The target is N5-carboxyaminoimidazole ribonucleotide mutase.

Target sequence: MTHLRDTAPADVSIVMGSDSDWPVMAAAAEALEELGISHTVQVVSAHRMPHEMLQHGVDAAAAGYRVVIAGAGGAAHLPGMLASVTPLPVIGVPVPLKQLDGLDSLLSIVQMPAGVPVATVSVGGARNAGLLAARILAAGTDEQALALRSRIEAFQESLRDAAHAKGQALARRLHAADEERPPATTLTPTPEDS

Starting minibinder: SDEEEFASKLATLKRAIRIVTNIVRNSDDPDEDDLETLKELKELADKVDSDKELLRKTQREFLKFFMYYFFGMSDEEFEAWMDSDDD

All structures are computer models, and all effects on binding are predicted from them rather than measured.

The first variant carries T12I in helix 1 of the binder, where the threonine rests against target Q55. Predicted binding is about the same as for the starting design, which remains the parent, the best design so far. Isoleucine also reaches target L54, but this added nonpolar contact brings no evident gain.

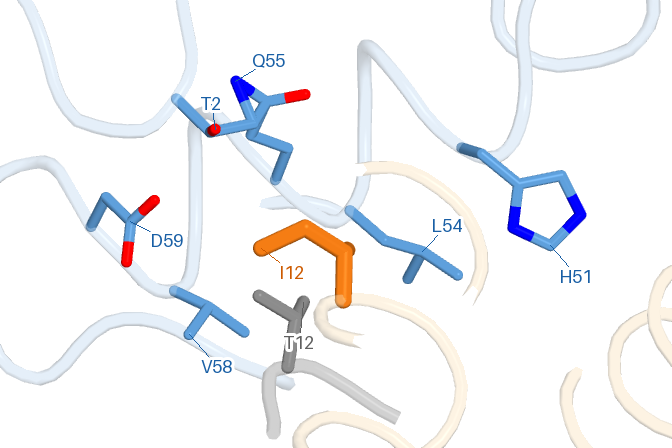
T12I, with the old side chain in gray, the new one in orange and target residues, including L54, Q55 and V58, in blue. These views use one predicted model apiece and draw its polar contacts as dashes; the text counts only contacts that most of the models share.

E3D shortens an acidic side chain in helix 1 that has no consistent contact with the target. The mutation is expected neither to help nor to hurt. Aspartate keeps the charge and likewise finds no regular partner.

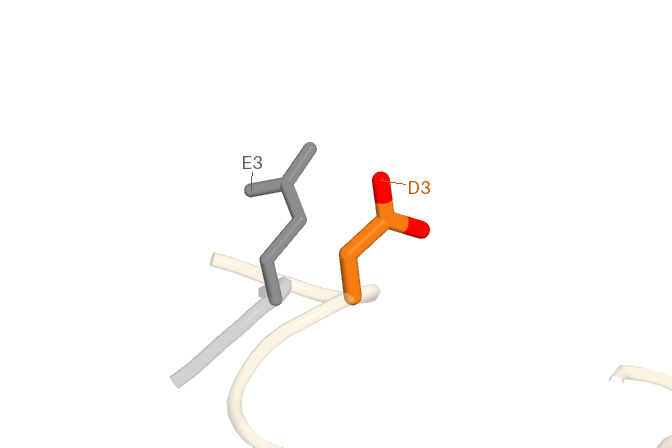
E3D, with no target residue near enough to draw.

D85A removes a carboxylate from the binder's C-terminal tail, where it only grazes target H47 and R48. Expected affinity is essentially unchanged. Alanine brushes the same residues, suggesting that the charge contributes little in this parent.

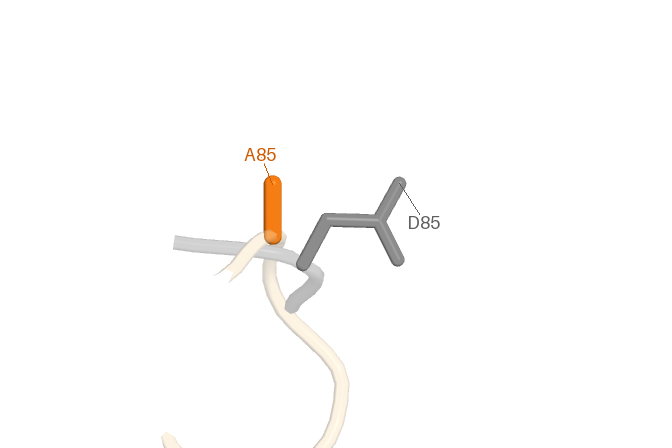
D85A, with the old binder superimposed on the new pose and no target residue within drawing range.

F70Y adds a hydroxyl to a helix 3 ring that lies against target S84, P113 and V116. The variant is a comparable predicted binder and is not kept. Its modelled placement is uncertain, so the tyrosine's contacts cannot be interpreted.

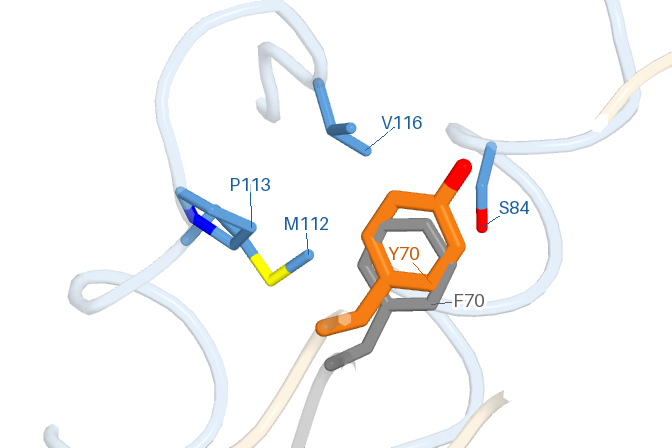
F70Y beside target S84, M112, P113 and V116.

In helix 1, S8A removes a hydroxyl that hydrogen-bonds to target Q55. The predicted stability of the complex hardly moves, and the parent stays. Alanine only skims target H51 and Q55, while binder R15 gains a hydrogen bond to the backbone of target V58, which may offset the loss.

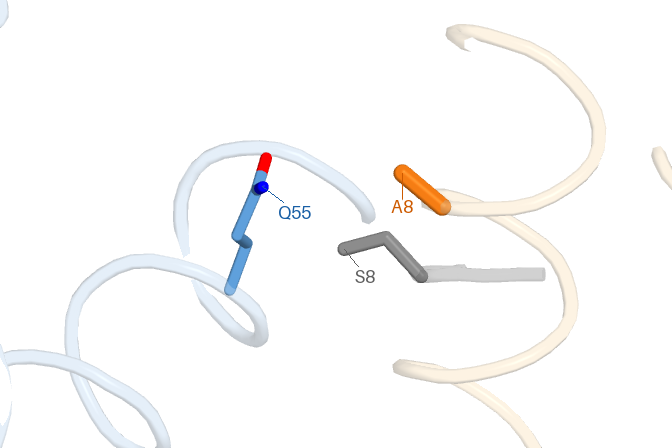
S8A beside target Q55.

W81Q replaces the helix 4 tryptophan, which leans on target A46 and H47, with a flexible amide. This mutation is expected to hurt. The variant cannot be placed reliably, but a plausible cause is the loss of the broad indole surface against this target loop.

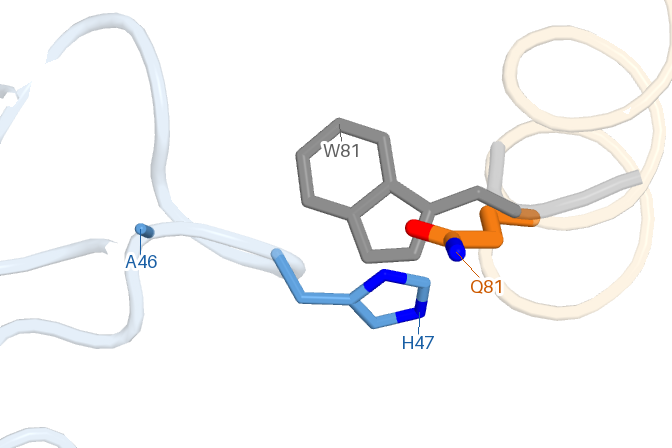
W81Q, with the variant superimposed on the parent's pose, near target A46 and H47.

F66M changes a helix 3 phenylalanine that contacts target M81 and S84. The mutation is predicted to stabilize the complex greatly, and the variant becomes the parent. Methionine touches target L54 and M81; binder L63 now also meets M81, although binder Q59 loses its hydrogen bond to target H51. A flexible, unbranched chain probably fits this hydrophobic patch better than a rigid ring does.

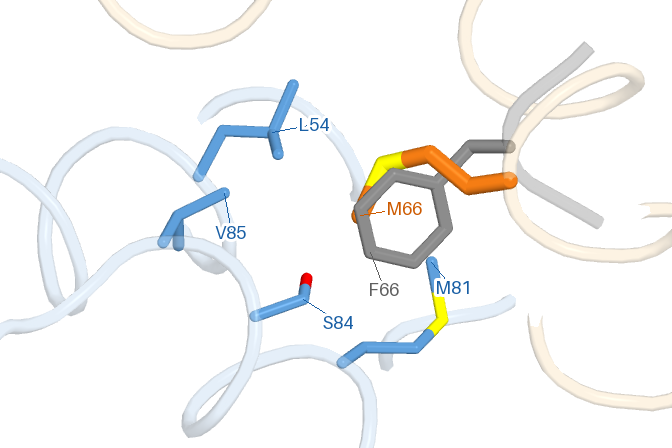
F66M among target L54, M81, S84 and V85.

Next along the helix, M67Q puts an amide in place of a methionine lying against target H77 and M81. Little change in affinity is expected, and methionine is retained. Glutamine hydrogen-bonds to H77 but leaves M81. Binder D86 gains contact with target G74 and A75, and binder D87 with target A46, while binder W81 parts from target H77. The gains and losses appear to cancel.

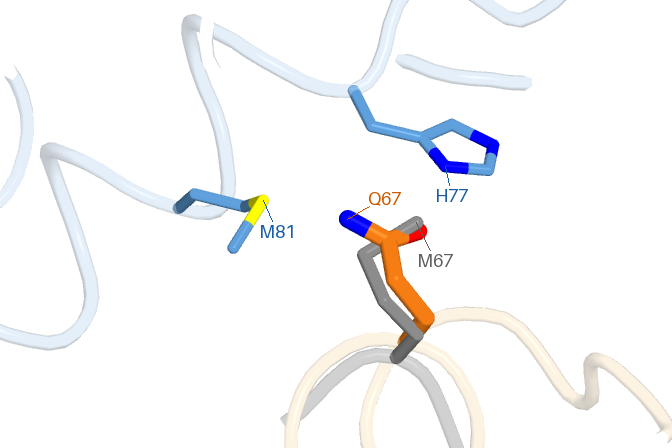
M67Q with target H77 and M81.

K9F exchanges a helix 1 lysine touching target H51 for an aromatic ring. The variant is neither a better nor a poorer predicted binder. Phenylalanine keeps H51 and adds target Q55, apparently offering little beyond what the lysine's aliphatic stem supplies.

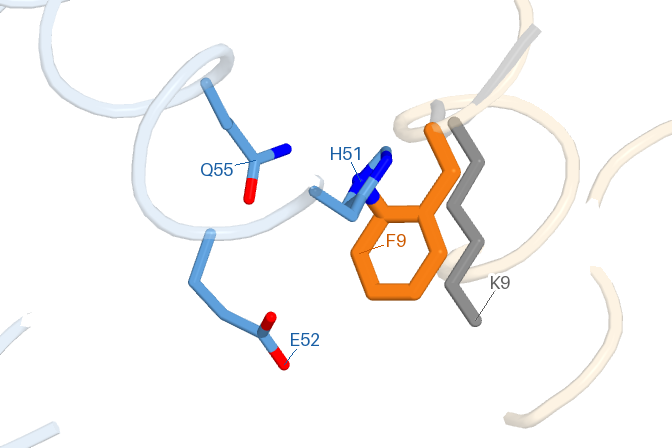
K9F near target H51, E52 and Q55.

W81H substitutes a smaller ring for the tryptophan, which in this parent spans target A46, H47 and H77. The change is expected to reduce affinity. Histidine retains only H47, and binder L63 loses target M81. Together with W81Q, this suggests that the site needs a large, mostly nonpolar surface and that aromaticity alone is insufficient.

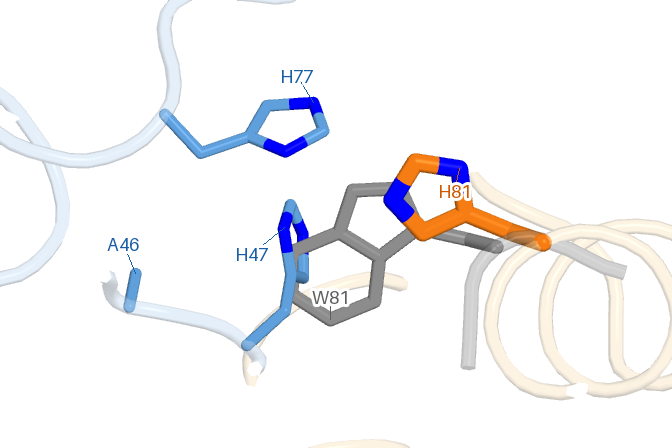
W81H with target A46, H47 and H77.

V20L enlarges a helix 1 residue in marginal contact with target S84 and V85. The result is a poorer predicted binder. Leucine makes no lasting target contact, and binder F71 loses touch with target G80. The effect may be indirect, through altered packing of the binder's own helices.

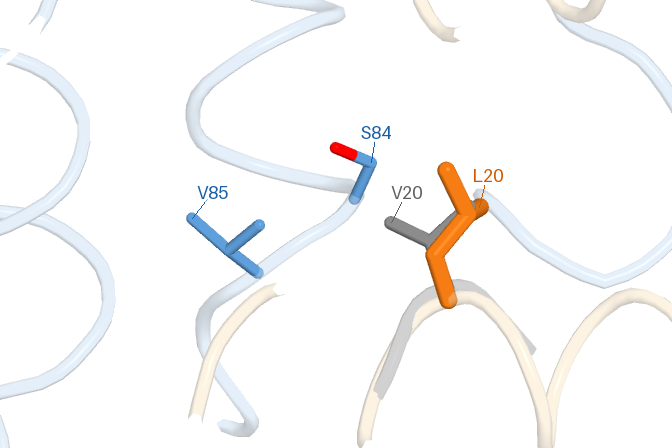
V20L near target S84 and V85.

Q59N shortens a helix 3 glutamine that sits against target H51. This mutation is predicted to destabilize the complex severely. Asparagine still touches H51, so the contacts do not explain the loss.

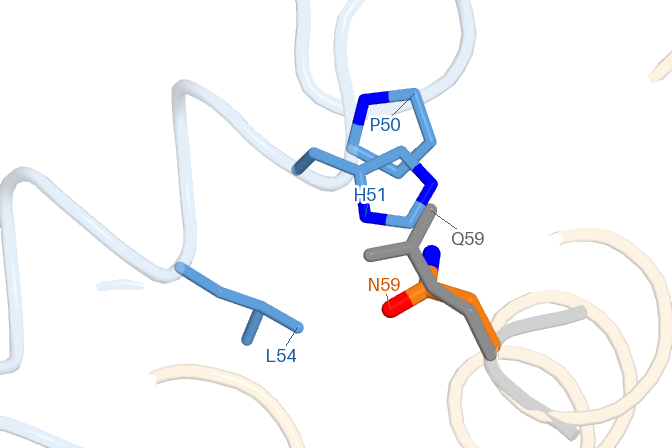
Q59N facing target P50, H51 and L54.

Q59L replaces the same glutamine, beside target H51, with a nonpolar residue. It is expected to enhance affinity and joins F66M in the parent. Leucine contacts target P50 as well as H51. Because leucine and asparagine are similar in size, their opposite outcomes point to polarity: hydrocarbon likely suits the proline and histidine rings, whereas a short amide may shed water without gaining a hydrogen bond.

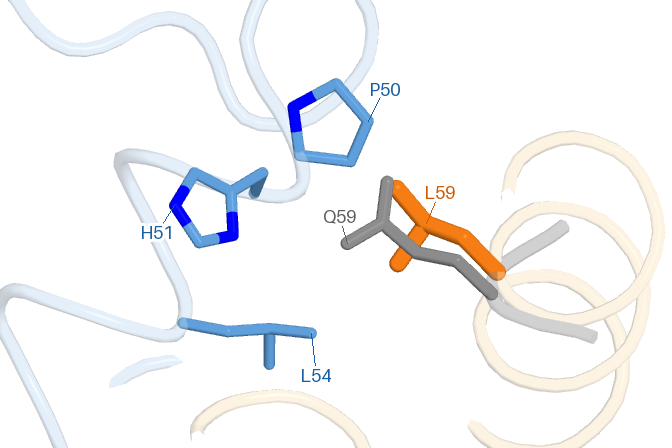
Q59L facing target P50, H51 and L54.

T12V+R56E alters both a threonine now touching target H51, L54 and Q55 and a helix 3 arginine with no regular target partner. The pair is expected to help, and both mutations are carried forward. Valine lies against target L54, Q55 and V58, while glutamate meets target H51 and hydrogen-bonds to it. Binder L55 also reaches H51, and binder S8 loses its hydrogen bond to Q55. Neither mutation can be credited separately, and the neutral T12I suggests that hydrophobicity at position 12 is not enough by itself.

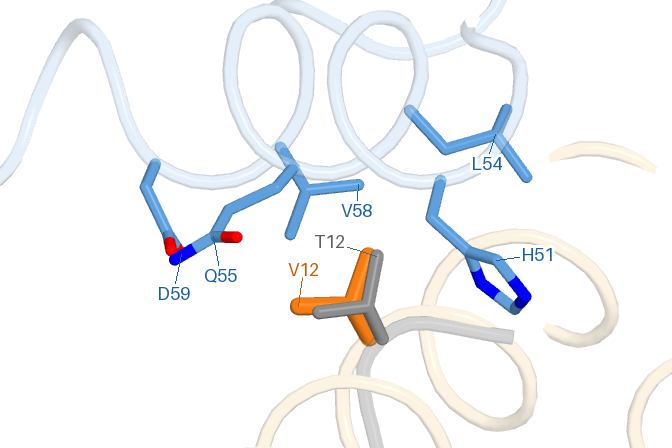
T12V, from T12V+R56E, with target H51, L54, Q55, V58 and D59.

K9F is tried again in this parent, where the lysine still contacts target H51. Predicted affinity stays about level, so lysine remains. The ring touches target H51 and L54, but binder A16 loses L54, and binder L55 and E56 no longer nestle against H51. Phenylalanine seems to take over surface that its neighbours already cover.

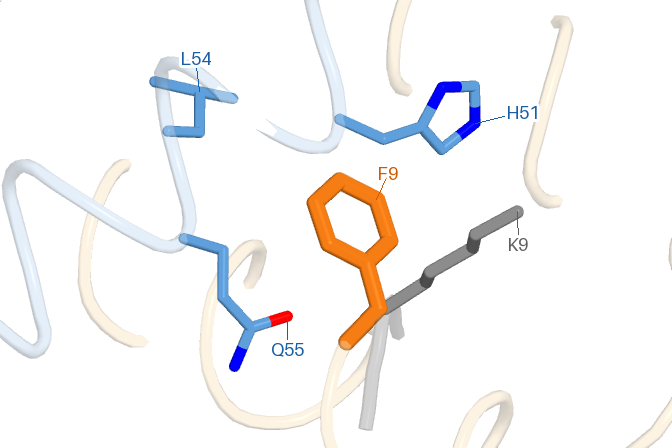
K9F near target H51, L54 and Q55.

M66F+D85E restores the ring where methionine meets target M81 and lengthens a tail aspartate that now forms a salt bridge with target R48. The combination is predicted to destabilize the complex. Glutamate preserves the bridge, phenylalanine contacts target M81 and S84, and binder W81 gains M81. However, binder I19 and I23 lose target V85 and S84, respectively. The ring may hold helix 1 away from the target; the earlier F66M result makes it the likelier cause, though D85E is not tested alone.

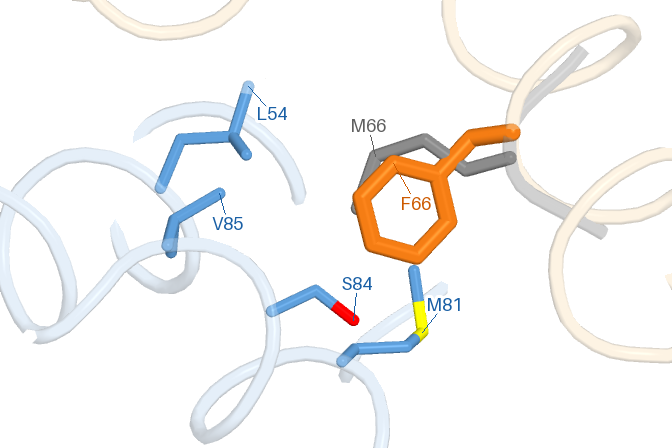
M66F, from M66F+D85E, among target L54, M81, S84 and V85.

F62L trims a helix 3 side chain that presses against target L54. Affinity is expected to fall, and the parent stands. Leucine scarcely reaches L54, so the ring's bulk is probably needed to fill this space.

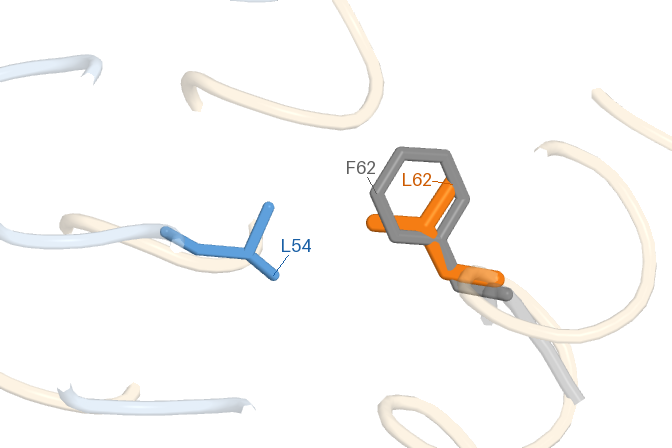
F62L beside target L54.

The best design overall is T12V+R56E+Q59L+F66M, a far better predicted binder than the starting design, with a confidently modelled interface.

Final sequence: SDEEEFASKLAVLKRAIRIVTNIVRNSDDPDEDDLETLKELKELADKVDSDKELLEKTLREFLKFMMYYFFGMSDEEFEAWMDSDDD

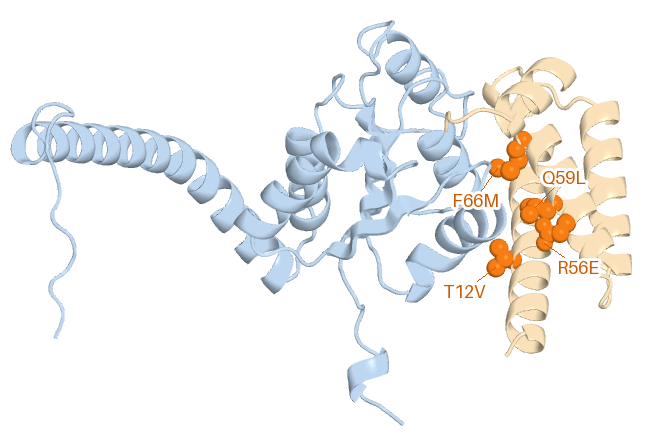
The whole final complex, with the target in pale blue, the binder in pale orange and side chains that differ from the start as orange spheres.

Against this target, the predictions favor a largely nonpolar face on binder helices 1 and 3, with side chains matched in shape to each site. Flexible methionine at position 66, against target M81, gives the largest predicted gain. Position 62 prefers phenylalanine to reach target L54, and position 59 prefers leucine against target P50 and H51. Valine at 12, on target L54, Q55 and V58, and glutamate at 56, hydrogen-bonded to target H51, are favored as a pair.

Beyond these sites, binder F70 and F71 cover the region around target M112, and binder position 81 favors tryptophan across target A46, H47 and H77. The acidic tail adds modelled polar contacts with target S45 through R48, although a benefit from its charge is not established. The predictions disfavor smaller polar residues at binder position 81, asparagine at 59, phenylalanine at 66, and leucine at 20 or 62. The single mutations tried at 3, 8, 9, 67, 70 and 85 make little predicted difference, even where they create a new contact.